Mutations of a minibinder against a bacterial Smr domain-containing protein

A tyrosine projecting from a helix was the most distinctive residue of the binding site on the target, a bacterial Smr domain-containing protein. The site also included a proline, a threonine-glycine-alanine stretch leading into the tyrosine's helix, and several charged side chains. All structures and binding outcomes described here were computed predictions, and none was measured in an experiment.

Target sequence: MEDEPIEFPISDELDLHTFRPKEVKELLPDYFDLCREKGIYRVRVIHGKGTGALREYVHAQLRKTESVERFELGDETSGGWGATRVWLKR

Starting sequence of the 91-residue binder: NIIMTPKEYRKEKKEELSKIAKELIKKYGVKKETKEFEKKLDDLINEFVEFMVDLGEVVPGNEDEIVEDEEIYEIAAKVFMEQVKKLIKEQ

Modelled complex:
Amino acid sequence: MEDEPIEFPISDELDLHTFRPKEVKELLPDYFDLCREKGIYRVRVIHGKGTGALREYVHAQLRKTESVERFELGDETSGGWGATRVWLKR
Amino acid sequence: NIIMTPKEYRKEKKEELSKIAKELIKKYGVKKETKEFEKKLDDLINEFVEFMVDLGEVVPGNEDEIVEDEEIYEIAAKVFMEQVKKLIKEQ
């Protein structure tokens, strides 16, 4: 049957600004599994610019996440470097 | 794995990050250690300490224990050093 809805809509964009870093670790695998179920295989994960600590923590978690094929930091366009583009395995 | 209370952990990490910052300031030099520079550095230290606390807490806000692992510390310390170097260069 259909999965339970998460707190916010499943889309190709995930905003992490309001989460504690520890919450992100559990959120990412679950969110990506739901994305794949809906046929979404490219997700933009927004972690912000800040000091870079959350960004690097997100990257470390992405390396450990089975559903992730690869990722790269966004480019220099407006707001892009505050996010990481993630490609999910089919 | 290291287990300690959040209060003990904050104190230990603040001392460790302060030592790292002092070593970087000594190595690279600061043209002028203004009160503004000192405040920015203190803010940076506190931000990274809280980041490490958040990652290590078993239960948010619980005073019982922090469980740290090497990955948390290595990530935080690496990024902290990069940020301190940038702050020094901005002088």

In the starting model, the binder's second helix placed E47 against target T51, F48 against T51 and A53, F51 against P21, A53 and L54, and L55 against P21 and Y57. From its third helix, I75 rested on target E56 and Y57, V79 covered G52, A53 and E56, and Q83 hydrogen-bonded to the backbone of T51. Binder D54 and E71 formed salt bridges with target R20 and K64, respectively. Each mutant was made from and compared with the parent sequence, meaning the best design up to that point.

The complex formed by the target and the binder bearing L55E/V79F was predicted to be far looser than with the parent sequence. The mutant could not be placed reliably on the target, so its contacts were unknown. A carboxylate would suit the rings of target P21 and Y57 poorly, and phenylalanine may have been too large for the space over G52 and A53. Either mutation could have been responsible.

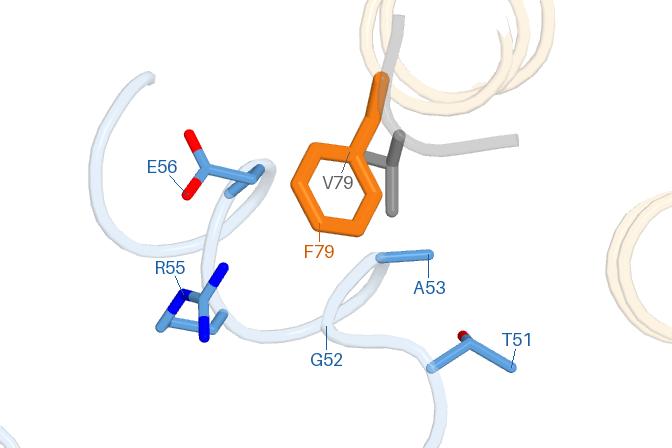
Binder V79F beside target G52, A53 and E56, with the old side chain in gray, the new one in orange and target residues in blue. In every panel, a dashed line is a polar contact in that particular model; the text follows the consensus of the predictions, so the two can differ.

With V79H, the modelled association of the binder with the target seemed to deteriorate. No dependable bound arrangement emerged. Valine had lain against target G52 and A53, where the surface is little more than backbone and a methyl group, and a larger, polar imidazole presumably fitted there less well.

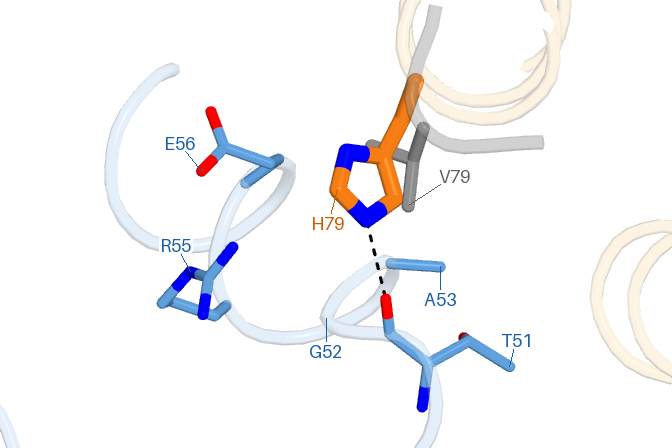
Binder V79H with target G52, A53 and E56.

F48W/L55F probably left the binder holding the target about as tightly as before, according to the prediction, and was not retained. Binder W48 touched target A53 but no longer T51, while F55 kept P21 and Y57 and also reached K22. Meanwhile, binder I75 lost target E56, and V79 lost G52 and A53. The larger rings appeared to redistribute contacts without a net benefit.

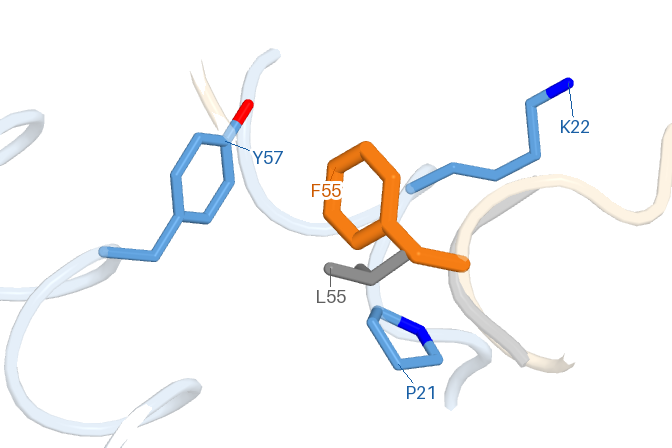
Binder L55F near target P21, K22 and Y57, with the old binder laid onto the new pose.

Against the parent sequence, the I75Y mutant lost heavily on predicted affinity. Isoleucine had rested on target E56 and Y57, whereas the mutant had no well-defined position on the target. The long phenol side chain may have crowded the target helix and kept the binder's third helix from seating.

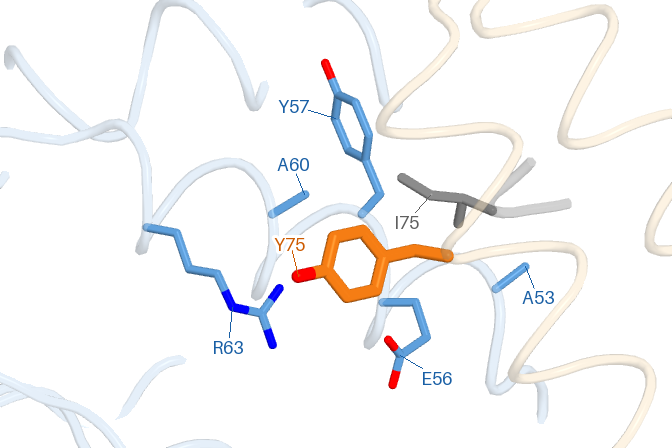
Binder I75Y among target A53, E56, Y57, A60 and R63.

The complex with the binder bearing L55A/A76I was predicted to be tighter, and this mutant became the parent sequence. Binder A55 kept target Y57 but gave up P21. Binder I76 reached target A53, where alanine had made no lasting contact, and V79 ceased to touch that residue. Removing bulk from one helix and adding it to the other may have improved the fit, although neither mutation was tested alone.

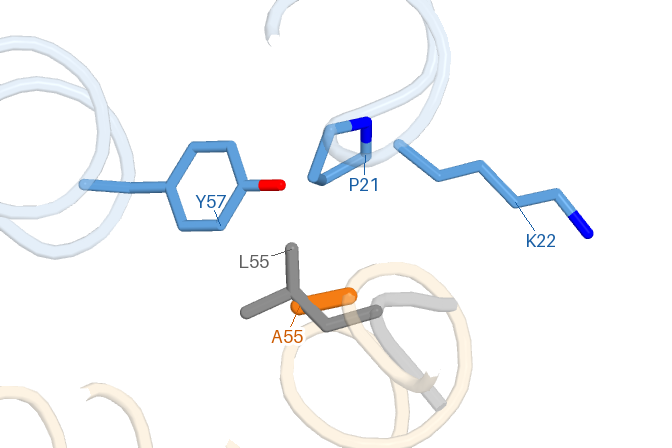
Binder L55A with target P21, K22 and Y57.

With F48L, the computed association improved greatly, and the mutation joined L55A/A76I in the parent sequence. Phenylalanine had touched target T51 and A53, and leucine touched only T51. However, binder L44 now also met T51, and binder D69 lay against target Y57 and hydrogen-bonded to it. The smaller aliphatic side chain seemingly let the rest of the binder settle more favorably, even though its own footprint shrank.

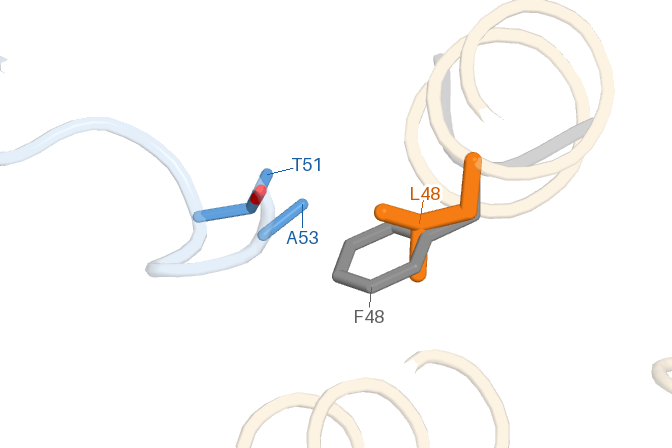
Binder F48L with target T51 and A53.

K22E/E68Y was predicted to leave the binder holding the target less tightly. Neither binder position, one in the first helix and one in a loop, touched the target consistently before or after mutation. Even so, binder L44 lost target T51, and D69 lost both its hydrogen bond and its packing with Y57. Contacts at the mutated positions did not explain this result.

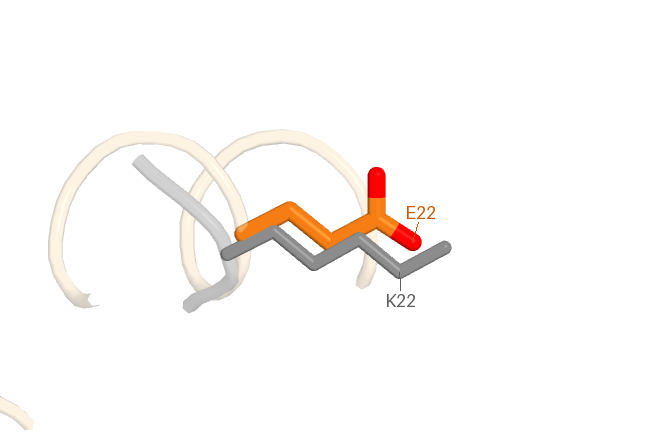
Binder K22E, with no target residue near enough to be drawn.

Against the parent sequence, the A55S/I76F mutant lost by a wide margin on predicted affinity. In the parent, binder A55 now rested on target P21 and I76 on A53, but the mutant yielded no trustworthy complex. A hydroxyl beside the nonpolar proline ring, a phenyl ring too large for the space over A53, or both may have upset the fit.

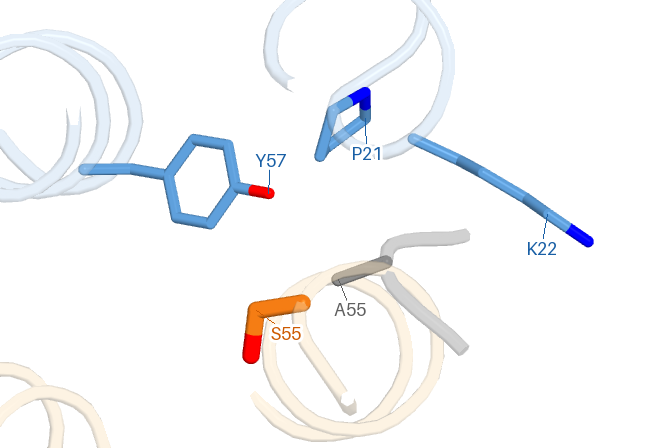
Binder A55S with target P21, K22 and Y57.

The complex with the binder bearing E82P was expected to be far looser than with the parent sequence. Glutamate had only grazed target R55, and proline made no persistent contact. Binder I76 lost target A53 and D69 no longer lay against Y57, while binder K78 gained a salt bridge to target E56 but approached the similarly charged R63. Proline lacks the amide hydrogen used in helical hydrogen bonding, so distortion of the third helix was a plausible cause.

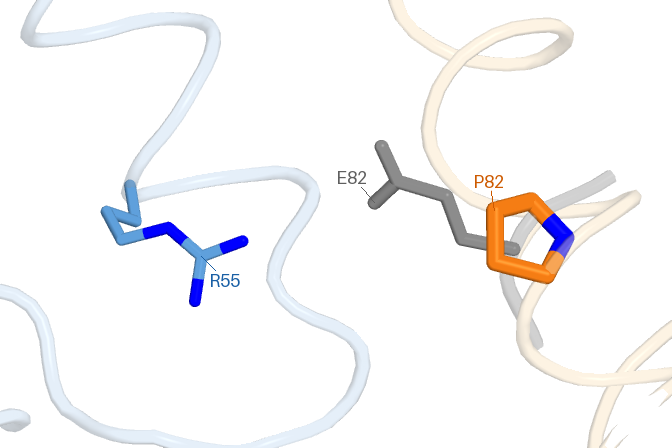
Binder E82P with target R55.

With D54E/A55L, the modelled association deteriorated sharply. Binder D54 had lain against target R20 and P21, and glutamate kept only P21. The restored leucine reached target K22 and Y57 in addition to P21, but binder D69 lost its salt bridge to target K25 and its hold on Y57. Extra bulk near the tyrosine may have displaced the D69 loop, though the two mutations could not be separated.

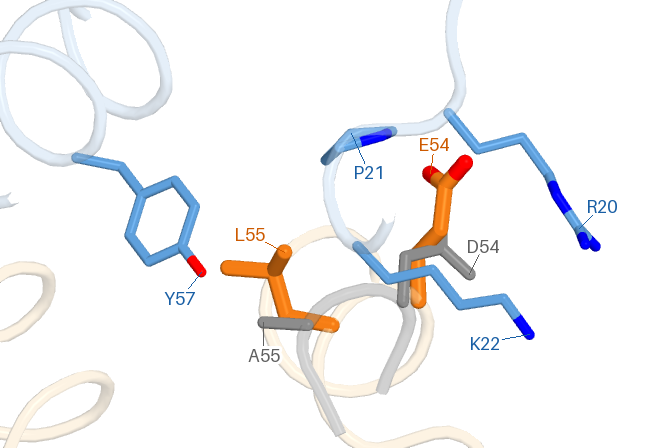
Binder D54E/A55L with target R20, P21, K22 and Y57.

A55L/G56S probably left the binder less tightly bound, as modelled. Binder residue 56 only brushed target K22, whether glycine or serine. Leucine again added contact with target Y57, while binder D69 and I72 stopped packing against that ring. This was consistent with competition for space around Y57, although replacing a flexible loop glycine could also have contributed.

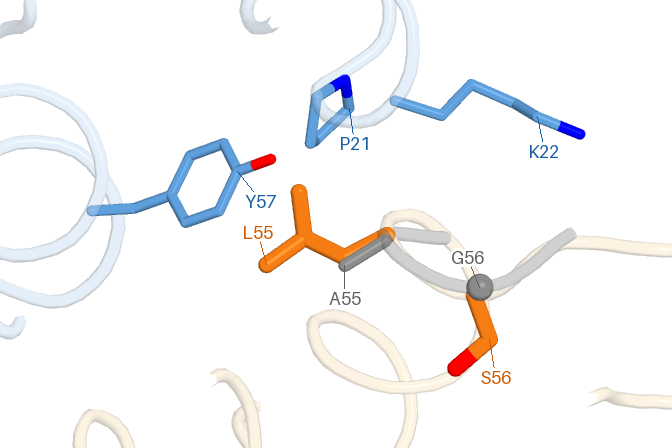
Binder A55L/G56S with target P21, K22 and Y57.

Against the parent sequence, the I75L mutant fell far behind on computed affinity. Leucine kept target Y57 but lost E56, and binder D69 gave up its hydrogen bond and packing with Y57. Because leucine and isoleucine are isomers, the result suggested that this position depended on shape, with branching close to the backbone, as well as on hydrophobicity.

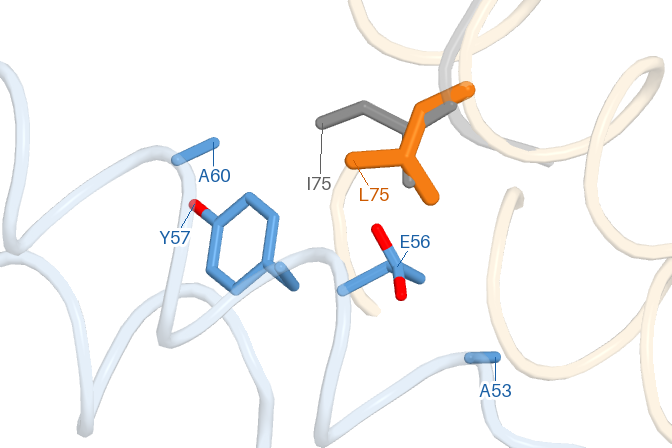
Binder I75L with target A53, E56, Y57 and A60.

The complex with the binder bearing E47K was predicted to be much looser. Lysine touched target T51 as glutamate had, yet binder V79 lost T51 and D69 disengaged from Y57. The site carries several basic residues, including target R20 and R55, so the charge reversal may have been unfavorable at a distance, although no direct repulsion appeared among the contacts.

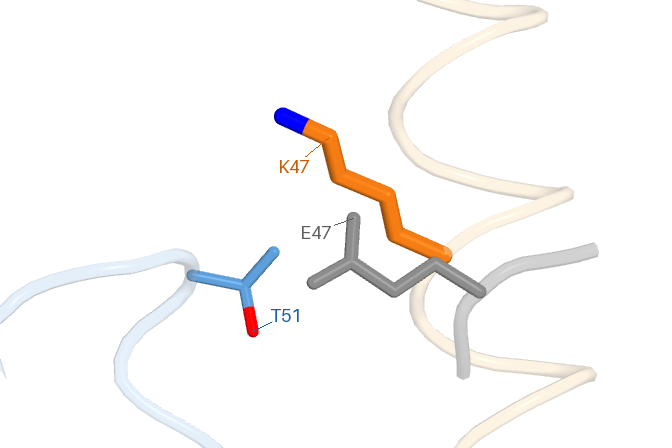
Binder E47K with target T51.

With F51M/D54I, the predicted association seemed to deteriorate severely, and the mutant's placement was too uncertain to assign contacts. Binder F51 had spanned target P21, A53, L54 and Y57, a hydrophobic patch that a narrow, flexible methionine might fill less well. Isoleucine also removed a negative charge beside target R20. The share of each mutation was unresolved.

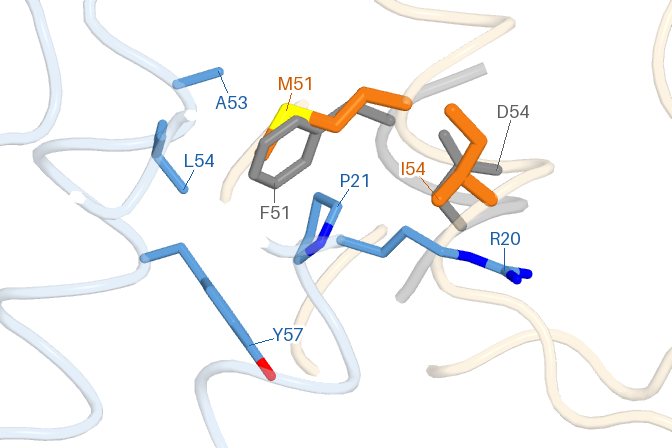
Binder F51M/D54I with target R20, P21, A53, L54 and Y57.

I76L was expected to leave the binder holding the target far less tightly. Leucine still touched target A53, but binder L48 lost T51, and D69 lost its hydrogen bond and packing with Y57. Moving the branch point outward may have altered how the binder's helices sat together, disturbing contacts away from the mutation.

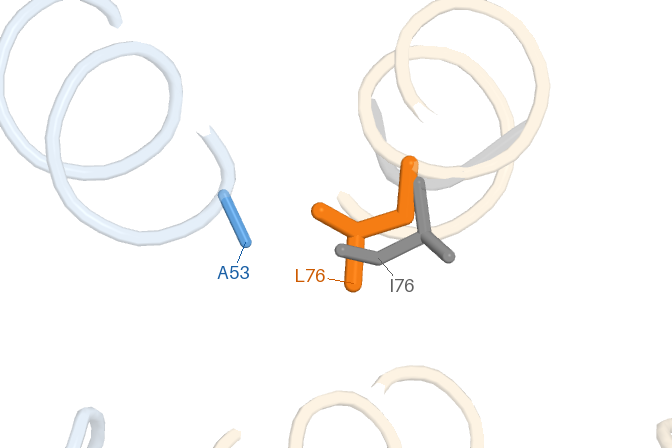
Binder I76L with target A53.

Against the parent sequence, the A55I/E71W mutant lost substantially on predicted affinity. Binder E71 had hydrogen-bonded to target Q61 and formed a salt bridge with K64, whereas tryptophan only leaned on A60 and K64. Binder I55 touched target Y57 as well as P21, and I76 lost A53. The missing polar interactions and the added bulk at binder position 55 were both plausible causes.

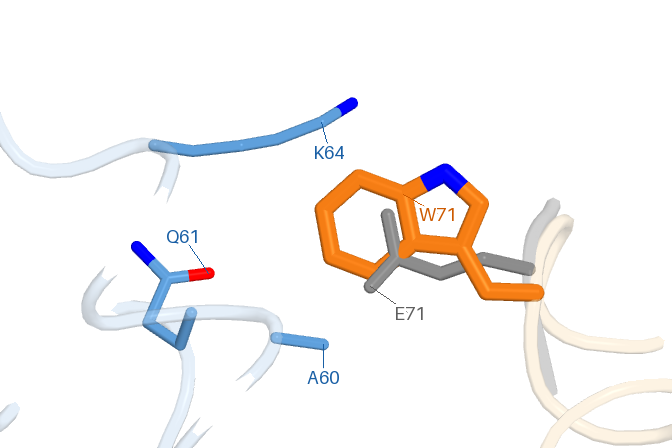
Binder E71W with target A60, Q61 and K64.

The modelled complex with the binder bearing N1Q/E57P was likely looser than with the parent sequence. The binder's first residue made no regular target contact in either form, and proline lost the marginal contact that binder E57 had made with target K22. Binder D69 also parted from target K25 and Y57. Proline may have strained the binder's strand, or the acidic charge may have been missed, but E57P was not tested alone.

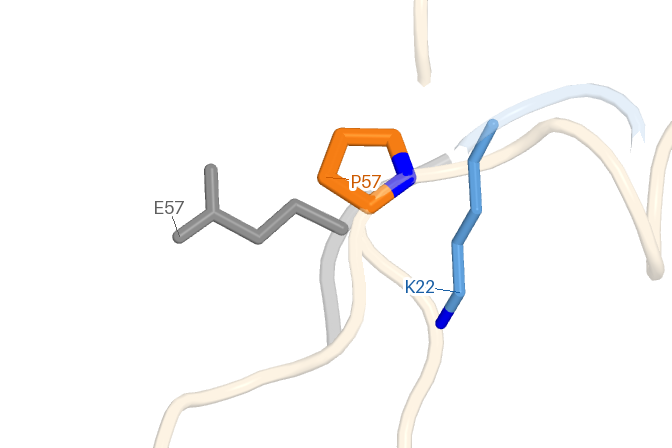
Binder E57P with target K22.

With D54N/E68Y, the computed association seemed to weaken. Binder N54 kept target P21 but lost R20, and residue 68 remained without steady contact. Binder E57 came near the like-charged target E26, and D69 lost its hydrogen bond and packing with Y57. Neutralizing the aspartate may have reduced attraction to the arginine, but E68Y had also been present in an earlier lower-ranked mutant and could not be excluded.

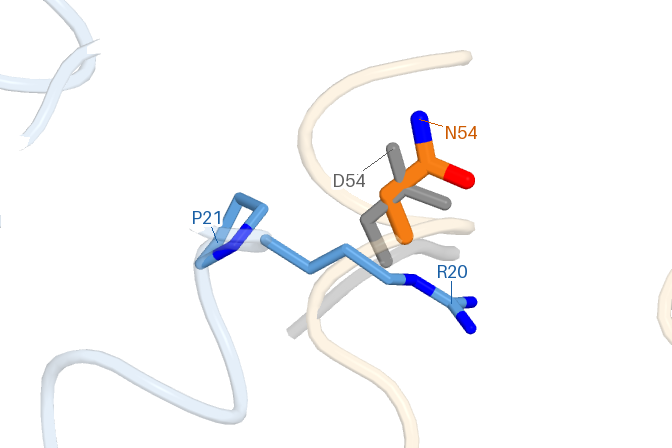
Binder D54N with target R20 and P21.

The best design overall carried F48L/L55A/A76I. It was predicted to bind far better than the starting sequence, and its interface was modelled with confidence.

Final sequence: NIIMTPKEYRKEKKEELSKIAKELIKKYGVKKETKEFEKKLDDLINELVEFMVDAGEVVPGNEDEIVEDEEIYEIIAKVFMEQVKKLIKEQ

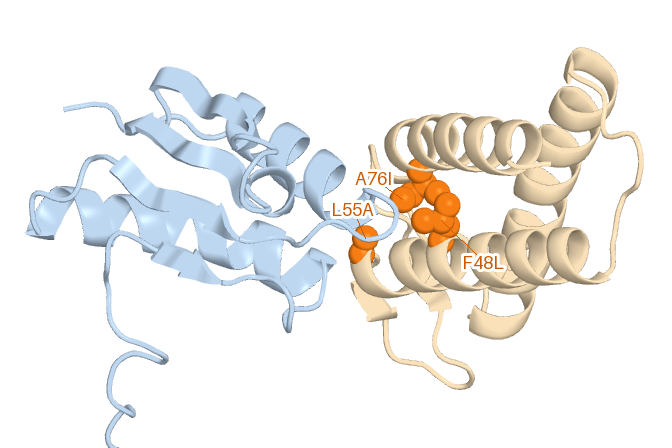
The whole final complex, with the target in pale blue, the binder in pale orange and the side chains of F48L/L55A/A76I as orange spheres.

Taken together, the predictions favored a closely fitted hydrophobic face over target P21, T51 to L54, E56 and Y57. On the binder, this consisted of an aromatic F51 spanning the patch, leucine at 48 against T51, and the beta-branched I75, I76 and V79 along the third helix. Single mutations supported the choices at 48, 75, 76 and 79, and even leucine was a poor substitute for either isoleucine. The case for phenylalanine at 51 and a small alanine at 55 was less direct, because both positions were changed only alongside others.

Around this face, the predictions favored acidic binder residues: E47 by target T51, D54 by R20, D69 by K25 and Y57, and E71 by Q61 and K64. Binder Q83 supplied a hydrogen bond to the T51 backbone. D69 was never mutated, but its contact with Y57 appeared with the largest gain and disappeared in many lower-ranked mutants. The predictions argued against large rings at binder positions 75 and 79, lysine at 47 and proline within the third helix, and more tentatively against added bulk or polarity at 55 and loss of the carboxylates at 54 and 71.